Client: The target is a flavodoxin domain-containing protein from Kitasatospora, possibly a single domain of it: MKRQRILVAYGSKHGATAGIAEQIGRTLEEEGFDAAVHPARDVREVEGFDAVILGGSLYAGHWNRDTMRCAHRNAEALSHRPVWLFSSGPVDSSAERHEIPPVPAVAEEMERLHAKGHRTFGGSITAGTPGLVARTLVKHGKGGDFRNAEAIQSWAHQVGEELRADGKA

The starting binder is an 87-residue minibinder: SSPALRRLESFADRVFRRIWRGLIEGGSLGAALFLTEEEEREARRLKRELGEDEFYDRYSELMDRLFEENEERIAAELAAAIEAAAA

Predicted complex (target, then binder):
């Protein structure tokens, strides 16, 4: 019995999105998929995967640069297989209170890639987050972890269900 | 450089300054994630002039450079603003 191979590629300026991608991958593995989790900058091709989940941190209206480059570098191959997209960013509870639609730049990628769906997740700024601005926020009590593990697991489960329905394998 | 690239540089600088001002004055990162409606319109015009790939590569590079060049000043001003608001 052949497991579907799923790539989970992520881009993050400060590494916060890696945890989301790893949780997605872990959930898919537990549900019978062969999930590989990689930084988007390390993804040269996607042809070896049955489906791709691609996500990035948001800054100033766009995904992280590595995520955008991965999407553009692999656009043709991505457009011919199932693709889901995600964004991370809000360091507050807004992503928990309601769904945040993709920013226009990401919506354009959804159209270009024929993406099946998108989800925005909360971000995090913790003591482990690199950079002077992050450390300043944490030092003054303005940090936090707004990544909702249950929401991430639920979304990854939904992606897996959609993949099973499409493939009928 | 082309007139479209100069306009992109000016656009990136204005977005960066708005985000920084919002962070300092509001004390949160919310302004840093999104463009305003007017900024989205300007971005669409620039994408038409440059093509999407060049726009995103250049814009991303400009924003990264602006942040890196100003990181120490942003952190110091943010700390001062947070401390002043807590007083």

Where do they meet?

Consultant: Binder helix 2 and the loop after it lie against target loops around Y59 to H62 and G89 to V91. Binder helix 4 runs from the target's charged R69 and R112 to its hydrophobic L132, V133 and L137. All structures and binding outcomes here are computed, not measured. Changes always name binder residues, and the partners they touch belong to the target.

Client: What does the first trial, E61Y, do?

Consultant: E61, on helix 4, only grazes target R65. Predicted affinity is essentially unchanged. The tyrosine finds no stable partner, suggesting a peripheral position.

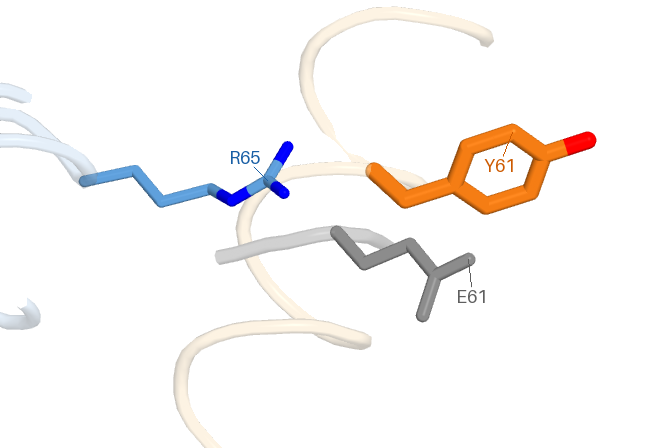
E61Y beside target R65, with the old side chain gray, the new one orange and target residues blue. Only one of the repeated predictions is pictured each time, with dashes for its possible hydrogen bonds; some don't hold up in repeat predictions, and the text doesn't count them.

Client: And E61R+E83I?

Consultant: Besides E61, this replaces helix 4's E83, which hydrogen-bonds to target H140. The pair performs like the running best in silico. R61 rests against R65 but brings positive charge near both R65 and R69, while I83 scarcely reaches H140. Neither position seems decisive, unless their effects cancel.

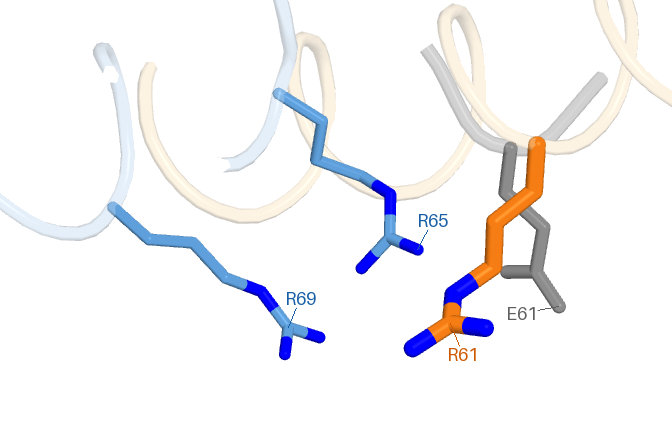
E61R with target R65 and R69.

Client: What about L35Q?

Consultant: L35, in the loop after helix 2, rests on target A60. The change is predicted to impair binding. Glutamine moves to G61 and H62, hydrogen-bonding to the latter. A backbone bond to G61 shifts from binder L33 to A32, and binder F34 and F67 lose V103 and V133. The loop probably settles less well.

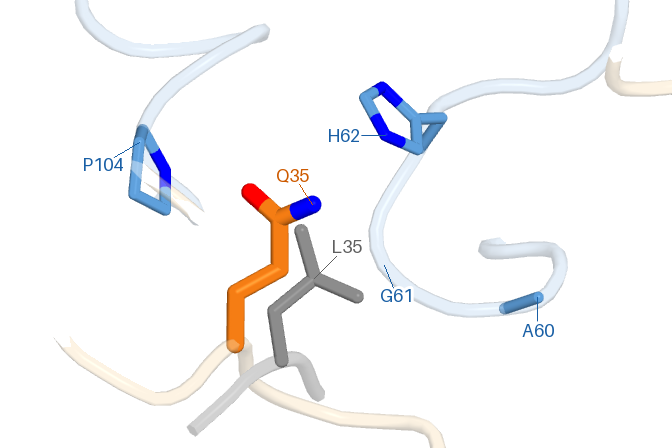
L35Q with target A60, G61, H62 and P104.

Client: How does Y59F+I82L fare?

Consultant: Both are on helix 4. The binder's Y59 hydrogen-bonds to the target's A60 backbone and touches H62, while I82 lies against H140 and K142. The pair is expected to enhance affinity and becomes the running best. F59 gives up the hydrogen bond and packs against A60 and H62, and L82 keeps isoleucine's partners. A closer nonpolar fit is plausible, but neither change can be credited alone.

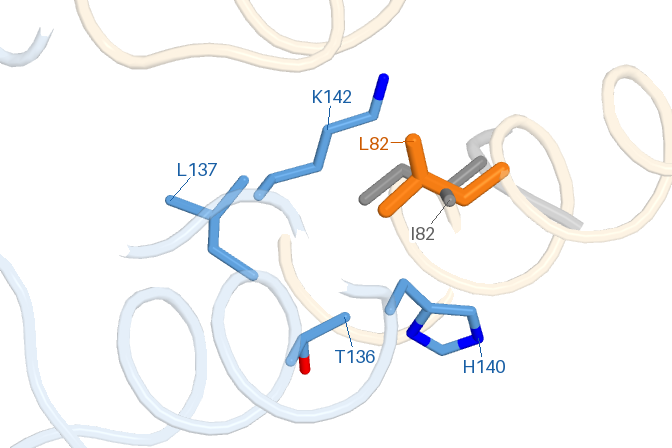
I82L with target T136, L137, H140 and K142.

Client: What happens with E71Y+A79L?

Consultant: On helix 4, E71 touches target L132 and hydrogen-bonds to its backbone, while A79 just brushes T136 and H140. Predicted affinity is much lower. Yet Y71 packs and hydrogen-bonds along G131 to V133, and L79 meets T136. Binder L29 loses I125, so the added bulk may shift the binder, but the contacts don't clearly explain the drop.

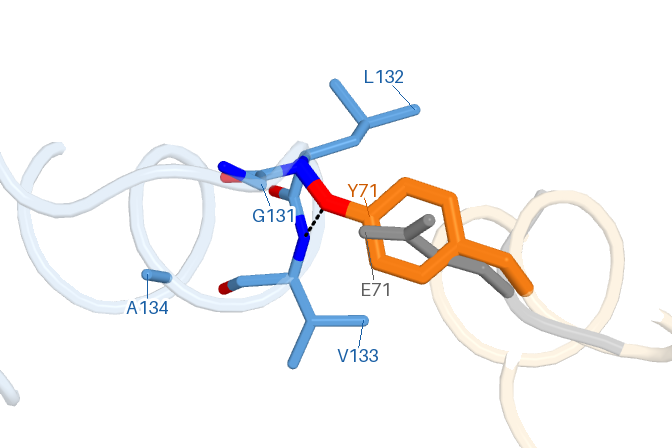
E71Y with target G131, L132, V133 and A134.

Client: And L35R?

Consultant: This again replaces the leucine on target A60. Predicted binding holds level, so leucine stays. Arginine keeps A60, hydrogen-bonds to its backbone and also touches G61. Compared with glutamine, this suggests that a polar tip is acceptable if the side chain still covers A60.

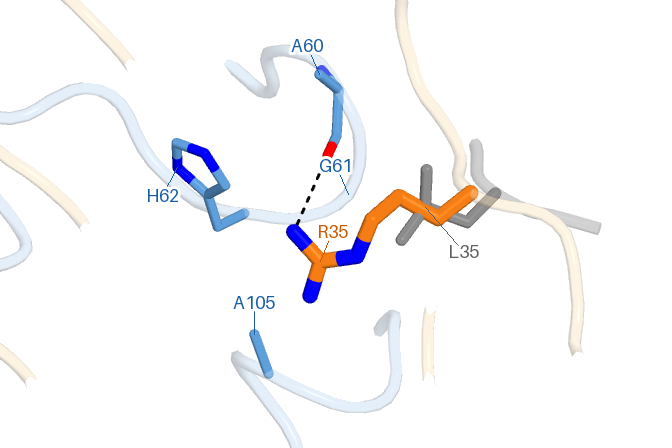
L35R with target A60, G61, H62 and A105.

Client: What comes of Y56S+E71V?

Consultant: In the running best, helix 4's Y56 lies against target H62, R65 and M68 and hydrogen-bonds to the W63 and N64 backbone. E71 holds L132. The pair underperforms badly in silico. S56 hardly reaches M68, and V71 only skims L132 and V133. Losing both a broad aromatic contact and backbone hydrogen bonds is the likely cost, though the blame can't be divided.

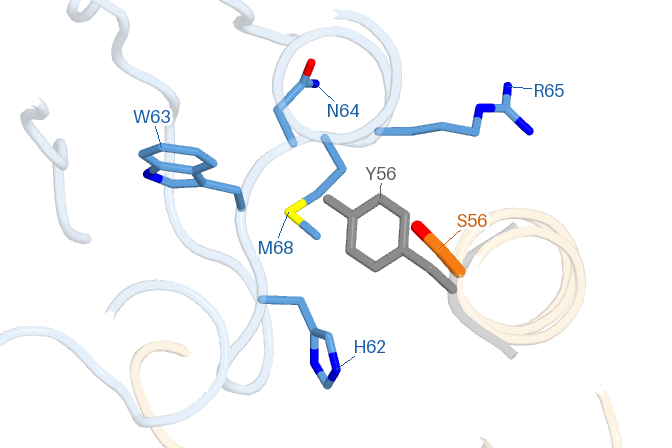
Y56S with target H62, W63, N64, R65 and M68.

Client: What about E52Y+L82Q?

Consultant: E52, on helix 4, forms a salt bridge with target R112 but sits near the like charges of E108 and E109. L82 touches H140 and K142. No real change in affinity is predicted. Y52 lies across all three charged residues and hydrogen-bonds to E109 and the A105 backbone, while Q82 retains only H140. Gains and losses may balance.

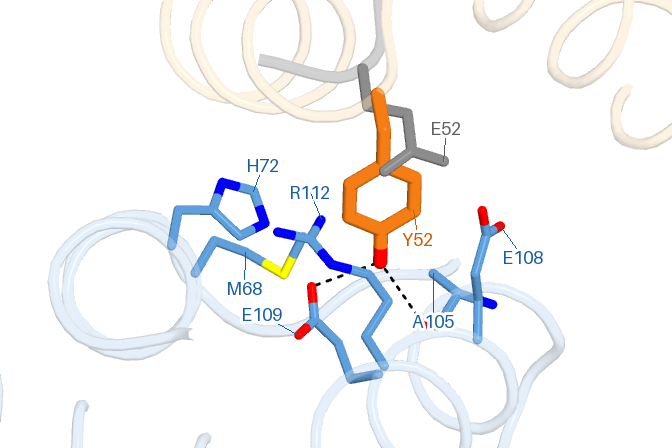
E52Y with target M68, H72, A105, E108, E109 and R112.

Client: And L82A?

Consultant: This shortens the leucine lying against target H140 and K142. It is expected to reduce affinity. Alanine keeps H140 and loses K142. Glutamine loses K142 too, without a net penalty in its pair, so side-chain size may matter more than that particular contact.

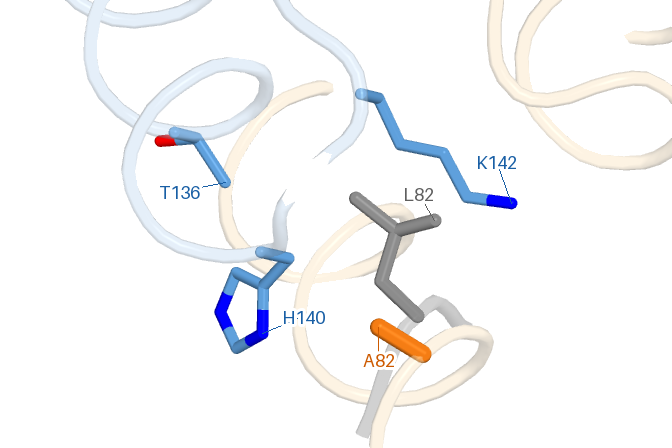
L82A with target T136, H140 and K142.

Client: How does E52W+E71Q compare?

Consultant: These replace the glutamates bonded to target R112 and the L132 backbone. In silico, the pair is on a par with the running best. W52 reaches M68 and H72 and hydrogen-bonds to E109, while Q71 preserves both the packing and the bond at L132. Position 71 appears to need glutamate's shape and hydrogen bonding more than its charge.

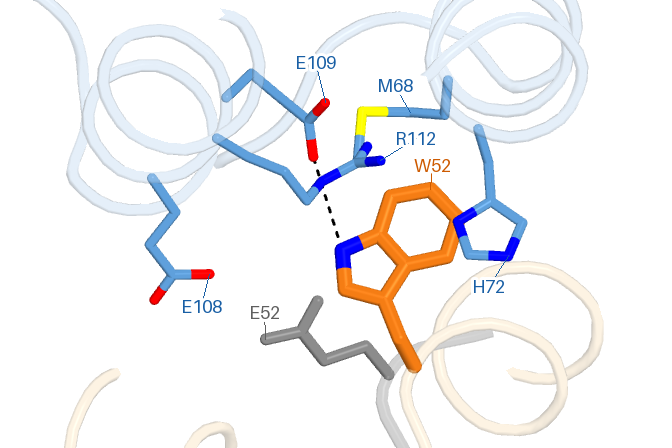
E52W with target M68, H72, E108, E109 and R112.

Client: What does A32L do?

Consultant: A32, on helix 2, touches the target's Y59 and makes a backbone-to-backbone hydrogen bond with A60. Leucine outperforms it in silico and joins the running best. The backbone bond remains, but L32 itself doesn't pack on Y59. Instead, binder I19 and W20 engage that tyrosine, W20 through a hydrogen bond, and W20 also meets V133. The benefit looks indirect, perhaps from repositioning those neighbors.

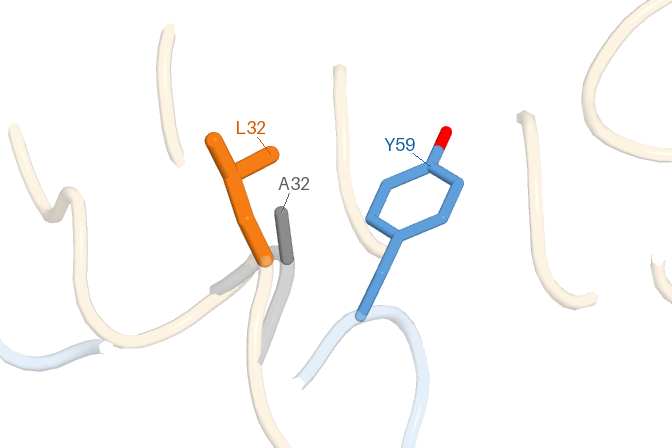
A32L with target Y59.

Client: What about A75I?

Consultant: A75, on helix 4, nestles against target L132 and V133. Isoleucine is predicted to impair binding severely. It touches only L132, and binder I19 and W20 lose their newly gained contacts. The branched side chain probably wedges a tight interface apart.

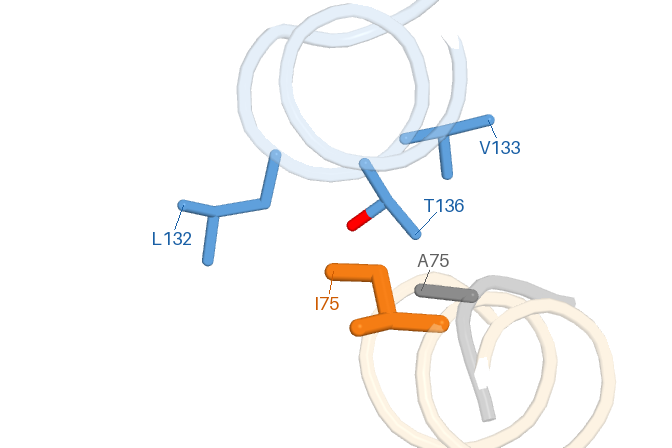
A75I with target L132, V133 and T136.

Client: And E72P?

Consultant: E72, also on helix 4, leans on target L132. Predicted affinity is higher, and the change enters the running best. Proline touches the same residue, so the contacts offer no explanation. It removes a charge beside a hydrophobic side chain and restricts the backbone, and either might help, although proline usually disrupts helices.

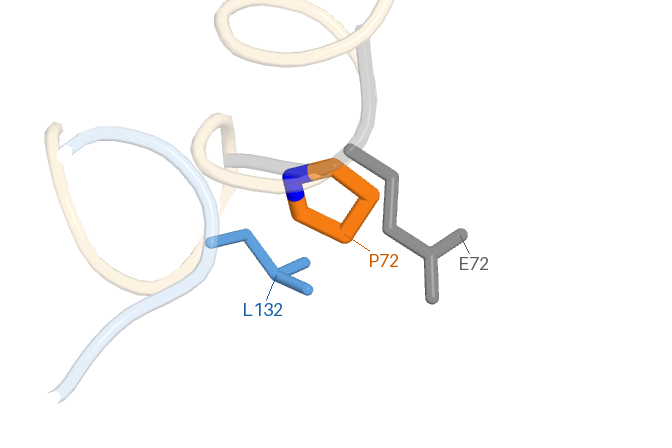
E72P with target L132.

Client: How does L32I+E52D fare?

Consultant: L32 makes the backbone bond to target A60, and E52 pairs with R112. Together the changes underperform in silico. I32 keeps its bond, but the shorter D52 loses the salt bridge while staying near negative E108. Unlike tyrosine or tryptophan, it gains nothing in exchange. That may be the cost, though isoleucine's branching could also contribute.

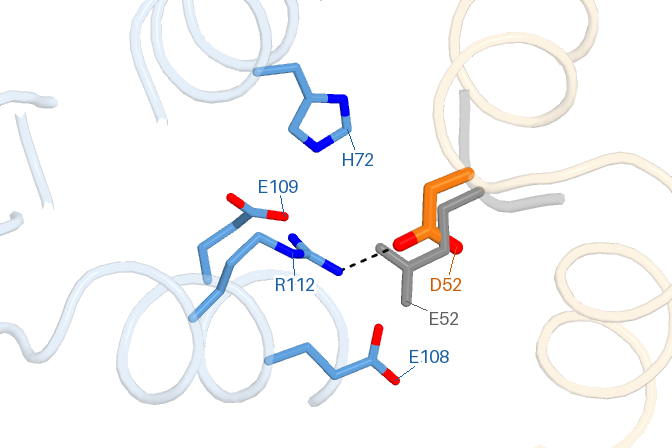
E52D with target H72, E108, E109 and R112.

Client: What happens with F34D?

Consultant: F34, in the loop after helix 2, lies against target V103. The change is expected to reduce affinity sharply. Aspartate makes only glancing contact with G61 and V103. A small, charged group is probably a poor replacement for a ring on this nonpolar surface, despite extra contacts from binder E71 and E83.

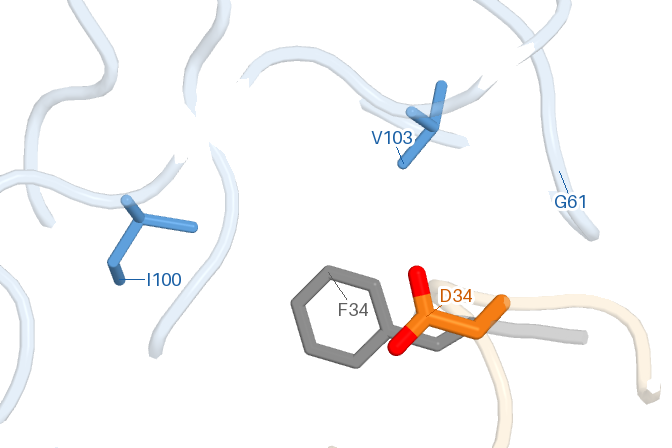
F34D with target G61, I100 and V103.

Client: Which design is best overall?

Consultant: It carries A32L+Y59F+E72P+I82L, with a confidently modelled interface and far higher predicted affinity than the start: SSPALRRLESFADRVFRRIWRGLIEGGSLGALLFLTEEEEREARRLKRELGEDEFYDRFSELMDRLFEENEPRIAAELAAALEAAAA

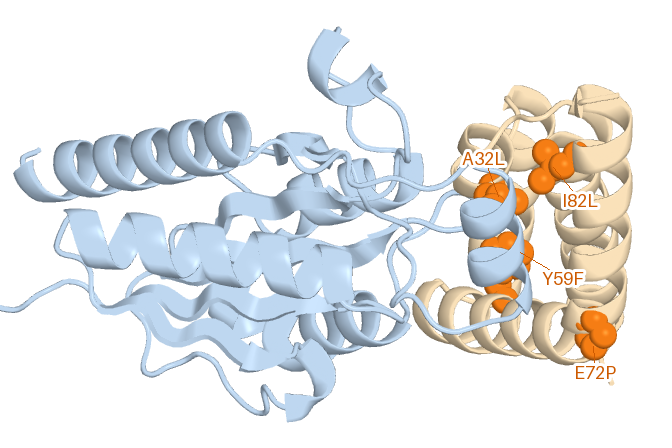
The final complex, with the target pale blue, the binder pale orange and side chains that differ from the start as orange spheres.

Client: So what does this target want from a binder?

Consultant: The predictions favor a binder segment whose backbone pairs with target A60 and G61, with leucine at 32, a hydrophobic ring at 34 against V103, and leucine or arginine at 35 covering A60. Binder I19 and W20 support it at the target's Y59.

Along helix 4, they favor a small residue at 75 against L132 and V133, proline at 72, and more bulk than alanine at 82 by H140. Paired changes point, less firmly, to aromatics at 56 and 59 near H62, and glutamate or glutamine at 71 bonding to the L132 backbone. Position 52 seems to accept glutamate or a large aromatic, and 61 and 83 look permissive.

They disfavor aspartate at 34, glutamine at 35 and isoleucine at 75. The pairs also caution against shortening 52 or 56, putting valine at 71, or enlarging 71 and 79 together. Extra contacts alone are no guarantee of better predicted binding.